# Tuning a minibinder against a bacterial histidine kinase

The starting design is a 72-residue, three-helix minibinder set against a bacterial histidine kinase sequence, possibly a single domain of the protein.

Target: MEPPFPALSGADLDRLGAALLRSAADAIVYSGKDGRIGFWNEGAERLFGFTASEAVGQSLDLIIPERQRARHWEGYDAVMATGESRYGKGDTLSVPALHKDGRRISVEFTIVPVHDENGAMAGMAAVLRDVTARFEEMKALRRQLSGR

Starting design: GPVSREEAEEIIREVVREQSKNFPEVTDEDVENIVRELVEEAIAEGLTEDEAFDLAMGAIFLLLALRALKKR

Structure prediction before any mutation:
Amino acid sequence: MEPPFPALSGADLDRLGAALLRSAADAIVYSGKDGRIGFWNEGAERLFGFTASEAVGQSLDLIIPERQRARHWEGYDAVMATGESRYGKGDTLSVPALHKDGRRISVEFTIVPVHDENGAMAGMAAVLRDVTARFEEMKALRRQLSGR
Amino acid sequence: GPVSREEAEEIIREVVREQSKNFPEVTDEDVENIVRELVEEAIAEGLTEDEAFDLAMGAIFLLLALRALKKR
């Protein structure tokens, strides 16, 4: 009957979750079944340069280099079709992405499938961080070793 | 300058194989099919080594698609 700590409940837990999502250091982006952005936190604004008002409602193409878009949608659609919560869960994935000013960045991310109340896929969230410096170091080292 | 086919194969295979380690259900045949697709694109587009590396990082999307399809 008595919890070990007073657990947050209902609305208070929701407020905590919202605060963490909005203000987390990492970028957090949610997209629905149609691949349109439904949530874009402060971390995403810092990482990609787009404000939430610019990004929400847009296709994920907003941040995906043109060369990668077809493959991205193939993967996105396949994950959405399976409805499996374990796809990408815990896996760290890395890809090129685009900043609003057009420069190429590299992001490392995890995928969190989001389900509706009936257990069907509603969308996917991504937690992302900038790894551009790490990847540029890797490319430079590779050129040095292969060219020598 | 643009990669040769041999350079593209080396770069792209290395990256795709590294990424595929997180996808135990992906076969060597799957990897070679992905590598072939990306190499052809790198040659057709005249990509540099850095661009071929970035293209190969996008293989993750194909690996995710394969994982989904293999869950039949």

Helix 3 of the binder supplies most of the interface. Its F53, M57, I60 and F61 lie across a target surface that includes L93, V95, P96 and F135, while its D54 pairs with target R104 and K139. Glutamates on helix 2 meet target R67 and R71, and helix 1 reaches target R142.

All structures and binding outcomes here come from a prediction model, with nothing measured. Each candidate is built on and compared with the best design so far, called the parent. Changes always refer to the binder.

## Candidate 1: D54S

D54, on helix 3, forms salt bridges with target R104 and K139, packs against P96 and shares a backbone hydrogen bond with Q68. The predicted outcome of D54S is a large loss of binding. Serine keeps only the hydrogen bond. The two basic target residues probably need a carboxylate here, and the parent stays.

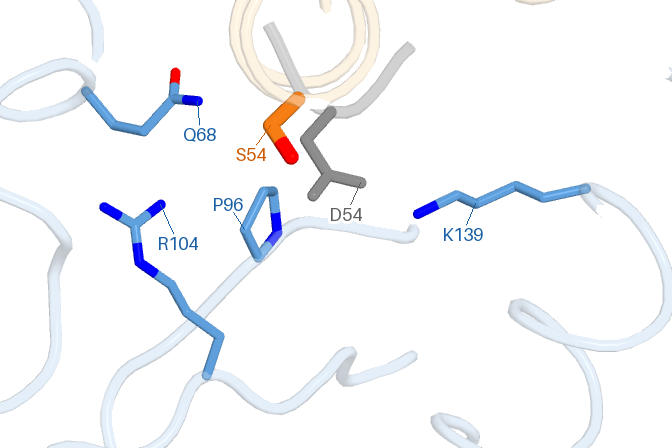
D54S beside target Q68, P96, R104 and K139, with the old side chain gray, the new one orange and target residues blue. These views use one predicted model apiece and draw its polar contacts as dashes; the text counts only contacts that most of the models share.

## Candidate 2: E14F+L64K

E14 on helix 1 pairs with target R142, and L64 on helix 3 grazes target V79, L93 and I111. With E14F+L64K, predicted binding is down against the parent. F14 rests on target M138 and R142, and K64 pairs with target D91, but binder D54 loses target K139. Placing a charge beside nonpolar residues may be costly, though either change could be responsible. Both are dropped.

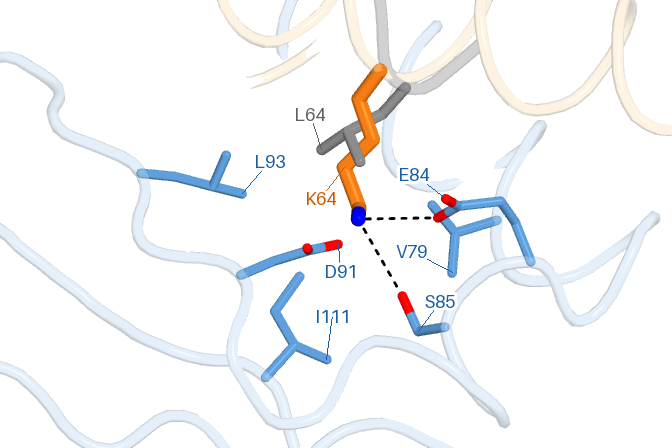
L64K near target V79, D91, L93 and I111.

## Candidate 3: A68M

A68, near the end of helix 3, sits against target A78. A68M weakens modelled binding. Methionine also reaches target V79, while binder R67 loses touch with target Y87. The site may suit a smaller side chain, and alanine stays.

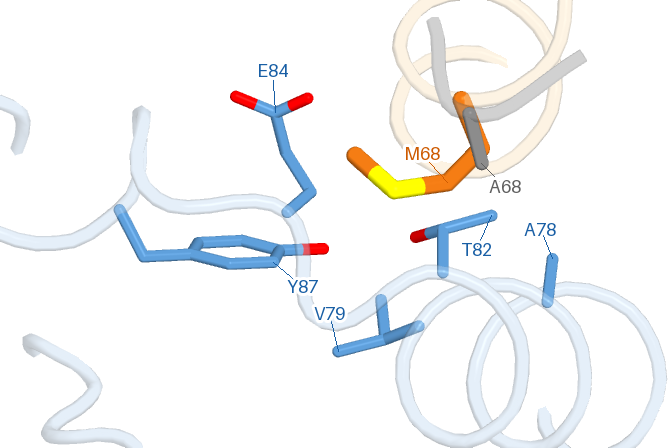
A68M beside target A78, V79 and T82.

## Candidate 4: F53W

F53 on helix 3 lies against target F135, M138 and K139. Following F53W, the binder is expected to bind far less tightly, and the model cannot place it reliably. The larger indole ring plausibly does not fit against this target helix. The change is discarded.

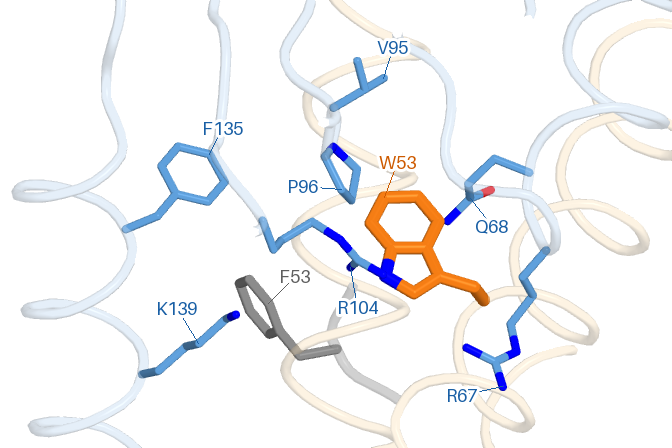
F53W overlaid on the parent's pose, near target P96, R104, F135 and K139.

## Candidate 5: D54M+G58S

D54 bridges target R104 and K139, and G58, one turn along, lightly brushes target Q68 and R71. The computed outcome of D54M+G58S is a steep loss of binding, with no dependable arrangement of the complex. Losing the carboxylate could suffice, as in candidate 1, so the effect of S58 is unknown. Neither change is kept.

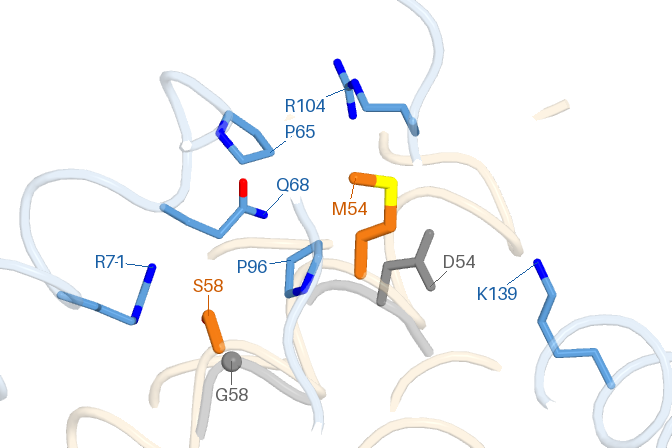
D54M+G58S among target Q68, R71, P96, R104 and K139.

## Candidate 6: E41D+L64K

E41 on helix 2 forms a salt bridge with target R71, and L64 skims target V79, L93 and I111. With E41D+L64K, predicted binding is far below the parent's, and the placement is uncertain. Aspartate may be too short to reach the arginine, but lysine at 64 also appears in candidate 2 and may share the blame. The parent stands.

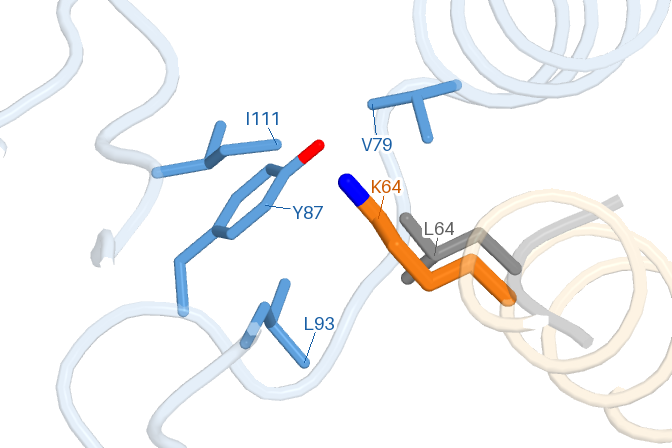
L64K near target V79, Y87, L93 and I111.

## Candidate 7: A68T

This change returns to A68, the neighbor of target A78. A68T weakens predicted binding and is set aside. Threonine adds contact with target V79 and T82, so the contacts do not explain the loss. As with methionine, extra bulk may fit poorly, and a branch at the β-carbon also tends to disfavor a helix.

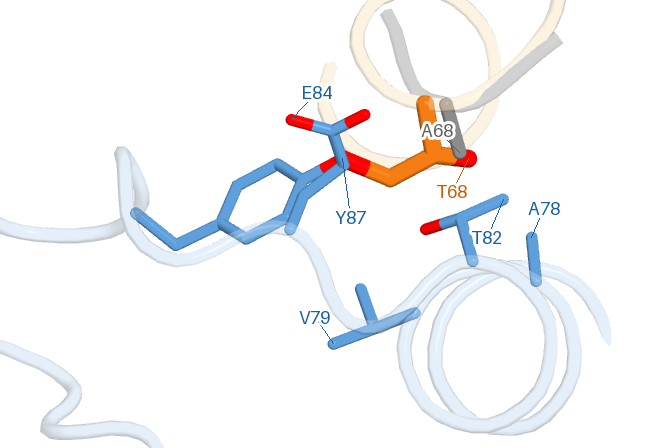
A68T beside target A78, V79 and T82.

## Candidate 8: D54A+G58T+F61H

D54 pairs with target R104 and K139, G58 just meets target Q68 and R71, and F61 nestles against target R71, H72 and V95. Following these changes, the binder is expected to bind much less tightly, with no trustworthy pose. The carboxylate is gone, position 58 is bulkier and the ring is more polar. Any of these could matter, and all are dropped.

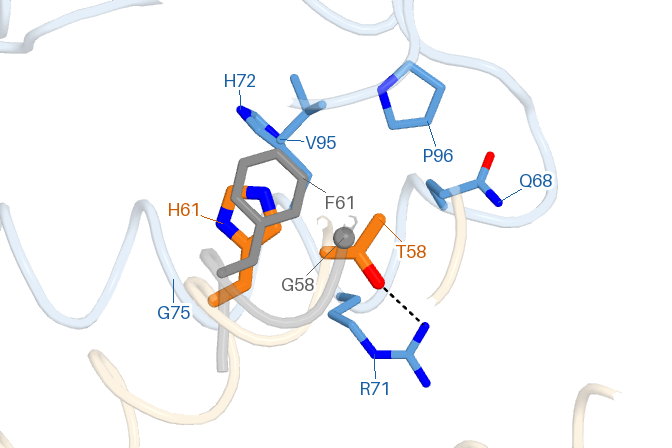
F61H and G58T among target Q68, R71, H72, V95 and P96.

## Candidate 9: L55F+A65I

On helix 3, L55 leans on target R67 and A65 on target E74. The predicted outcome of L55F+A65I is a loss of binding. F55 keeps its partner and I65 adds target G75, but binder D54 loses target P96 and R104. The larger side chains may nudge the helix enough to disturb the aspartate. The parent remains.

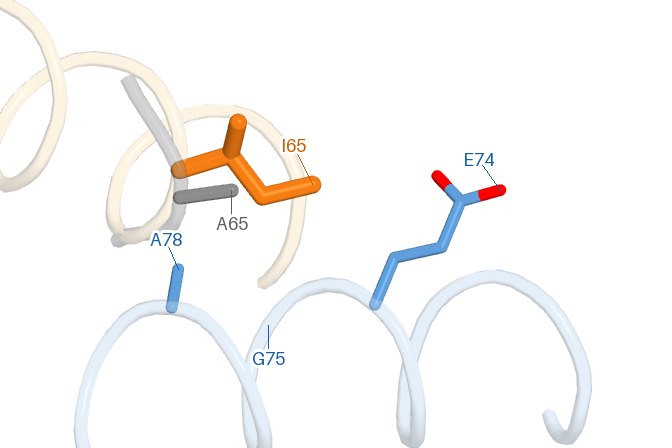
A65I beside target E74, G75 and A78.

## Candidate 10: E49L+F61R

E49, early in helix 3, only grazes target R142 and R143, while F61 contacts target R71, H72 and V95. With E49L+F61R, modelled binding falls sharply and no convincing complex emerges. A positive charge between target R71 and the nonpolar V95 is a likely cause, although it is not tested alone. Both changes are discarded.

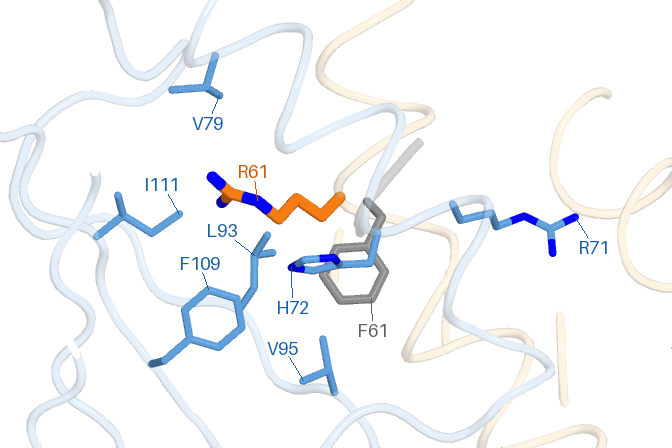
F61R among target R71, H72, L93, V95 and F109.

## Candidate 11: E14Q+G58H+K71Q

E14 pairs with target R142, and G58 brushes target Q68 and R71. K71, at the binder's tail, touches target E84 and lies near the like-charged R86. E14Q+G58H+K71Q greatly weakens predicted binding and leaves the pose unresolved. Histidine may crowd the space glycine leaves open, though the removed charges could also contribute. None is kept.

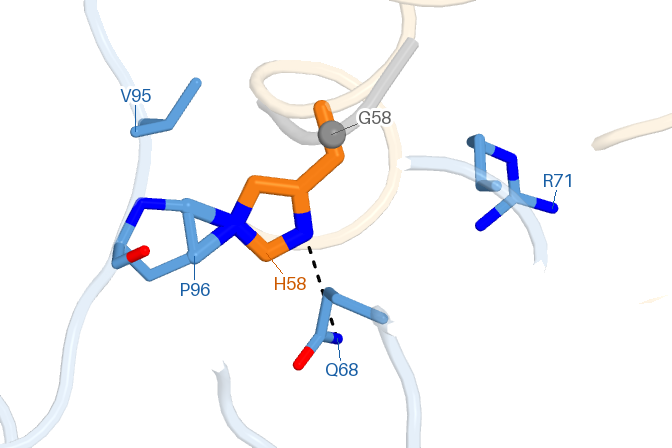
G58H near target Q68, R71, V95 and P96.

## Candidate 12: F53V+F61Y

F53 lies against target F135, M138 and K139, and F61 against target R71, H72 and V95. Following F53V+F61Y, the binder is expected to bind more tightly, and this becomes the parent. V53 retains only F135, Y61 keeps the same partners, and binder N22 now touches target G90. Less bulk at 53 may let the helix settle, and tyrosine may suit a partly polar pocket. The credit cannot be divided.

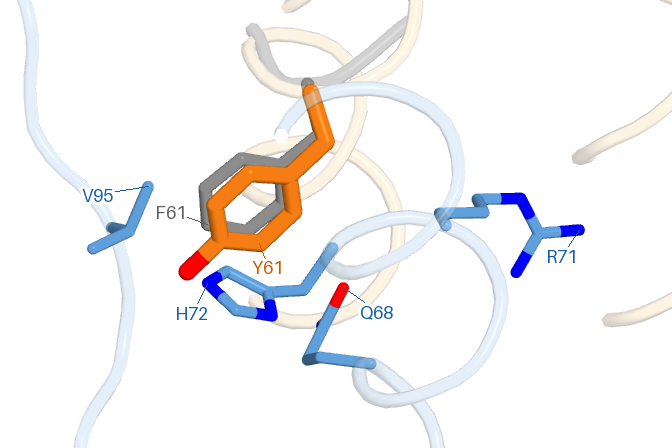
F61Y beside target Q68, R71, H72 and V95.

## Candidate 13: E49N

In this parent, E49 has no lasting contact with the target. The predicted outcome of E49N is a gain in binding, and the change is carried forward. N49 only brushes target R142 and R143, so contacts explain little. Removing a charge next to binder D50 might ease local repulsion.

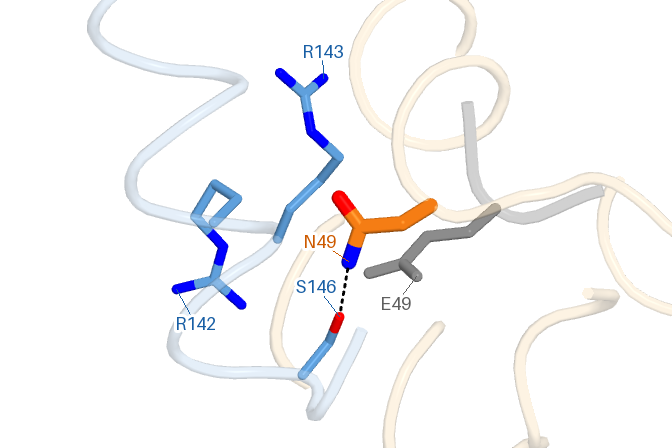
E49N near target R142, R143 and S146.

## Candidate 14: D54E+G58L+L62E

D54 bridges target R104 and K139, G58 skims target Q68 and R71, and L62, further along helix 3, rests on target R71. With D54E+G58L+L62E, computed binding is far down against the parent.

The binder shifts. E54 keeps target R104 but loses K139, and L58 presses on target Q68, R71, V95 and P96. E62 pairs with target R71 but sits near the like-charged E74. Binder L38, D50 and L55 lose contacts, suggesting that the longer side chains displace the helix. All three changes are dropped.

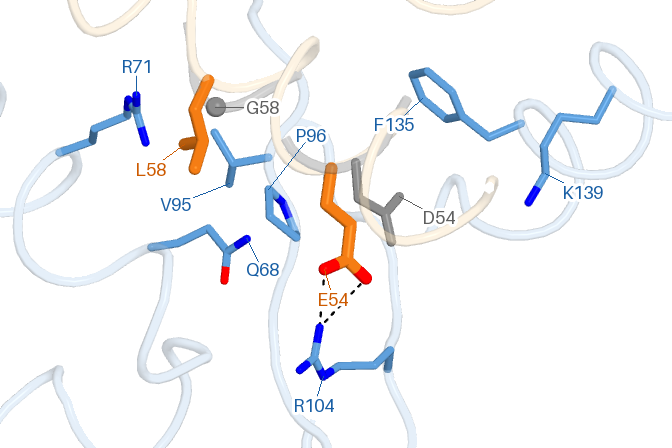
D54E and G58L among target Q68, R71, V95, P96, R104 and K139.

## Candidate 15: L38A+I60G+A68S

L38 on helix 2 touches target R71. On helix 3, I60 contacts target L93 and V95, and A68 in this parent meets target A78, V79 and T82. L38A+I60G+A68S strengthens predicted binding and becomes the parent.

A38 and G60 make only faint contact, S68 keeps target A78, and D54 loses its hydrogen bond with target Q68. On helix 1, however, E10 and I11 gain target R142, and Q19 gains target L93. Trimming side chains may let that helix approach, though no single change can be credited.

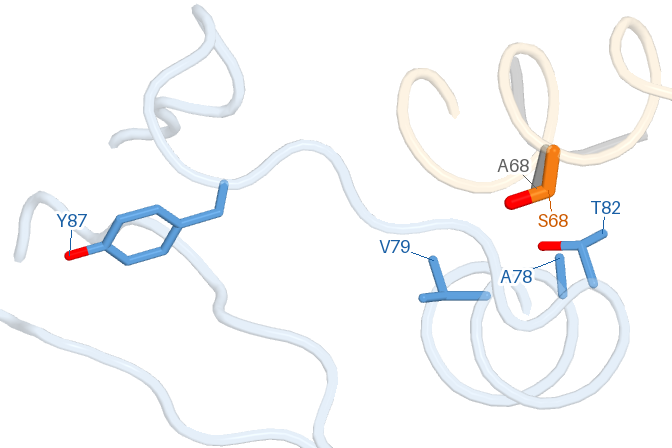
A68S near target A78, V79, T82 and Y87.

## Candidate 16: N49E+V53F+Y61F

These changes restore three starting residues. In the parent, N49 touches target R142 and R143, V53 touches target K139, and Y61 contacts target R71, H72, V95 and F109. Following the reversion, the binder is expected to bind less tightly, so the parent stays.

E49 forms salt bridges with target R142, R143 and R148, F53 adds target F135, and F61 keeps the same neighbors. These contacts do not account for the loss, but the result agrees with candidates 12 and 13.

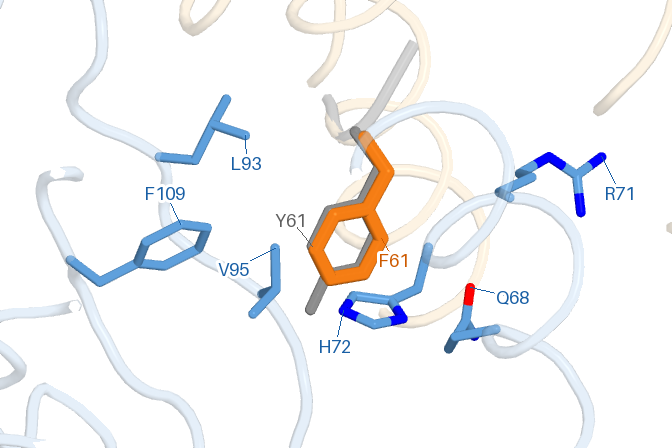
Y61F among target R71, H72, V95 and F109.

## Candidate 17: I11A+Y61K+A65M

I11 on helix 1 rests on target R142, Y61 sits among target R71, H72, V95 and F109, and A65 meets target E74. The predicted outcome of I11A+Y61K+A65M is a large loss of binding, with no reliable placement. As in candidate 10, a cation replaces the ring at 61, a plausible cause that is not isolated. The changes are discarded.

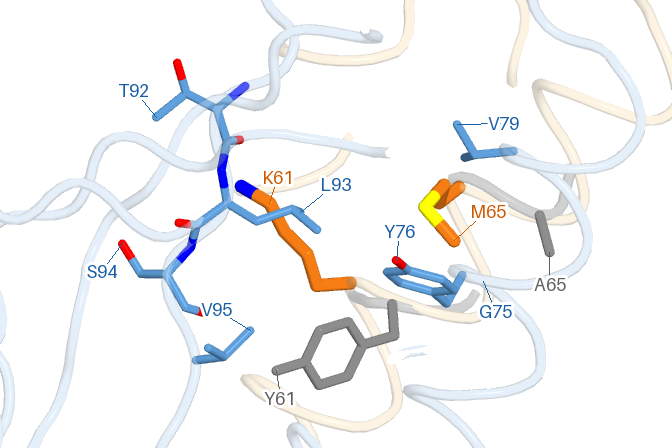
Y61K and A65M overlaid on the parent's pose, near target G75, V79, L93 and V95.

## The resulting design

The best design is candidate 15, which carries L38A+E49N+F53V+I60G+F61Y+A68S. Its modelled interface is confident, and its predicted binding is far better than the start's.

Final design: GPVSREEAEEIIREVVREQSKNFPEVTDEDVENIVREAVEEAIAEGLTNDEAVDLAMGAGYLLLALRSLKKR

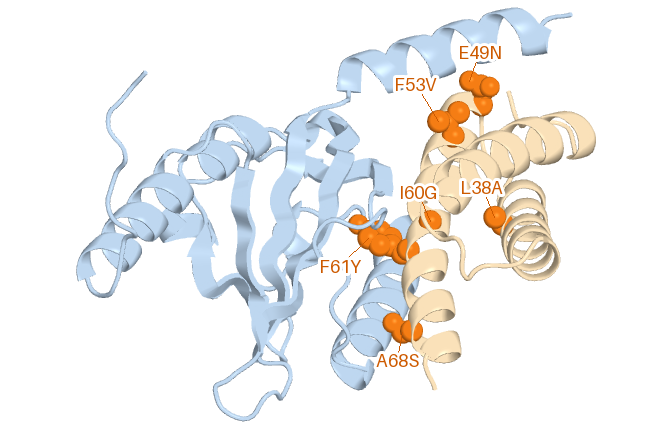
The final complex, with the target pale blue, the binder pale orange and side chains that differ from the start as orange spheres.

## What this target wants

The predictions favor a binder whose helix 3 carries the interface, with aspartate at 54 between target R104 and K139 and an uncharged aromatic ring at 61, tyrosine in the best design. M57 stays against target V95, P96 and F135, though it is never varied. Around this core, binder E41 and E45 meet target R71 and R67, binder E10 and E14 meet target R142, and binder D50 meets target R143.

Elsewhere the predictions favor modest side chains: asparagine at 49, glycine at 58 and, as tested in combination, alanine at 38, valine at 53, glycine at 60 and serine at 68. They argue against serine at 54, tryptophan at 53, and methionine or threonine at 68. Other replacements at 54, any side chain at 58, added bulk at 65 and positive charge at 61 or 64 also look unfavorable, although that evidence comes only from combined changes. Added contacts alone do not ensure better predicted binding here, and a close fit of the helices seems to matter more.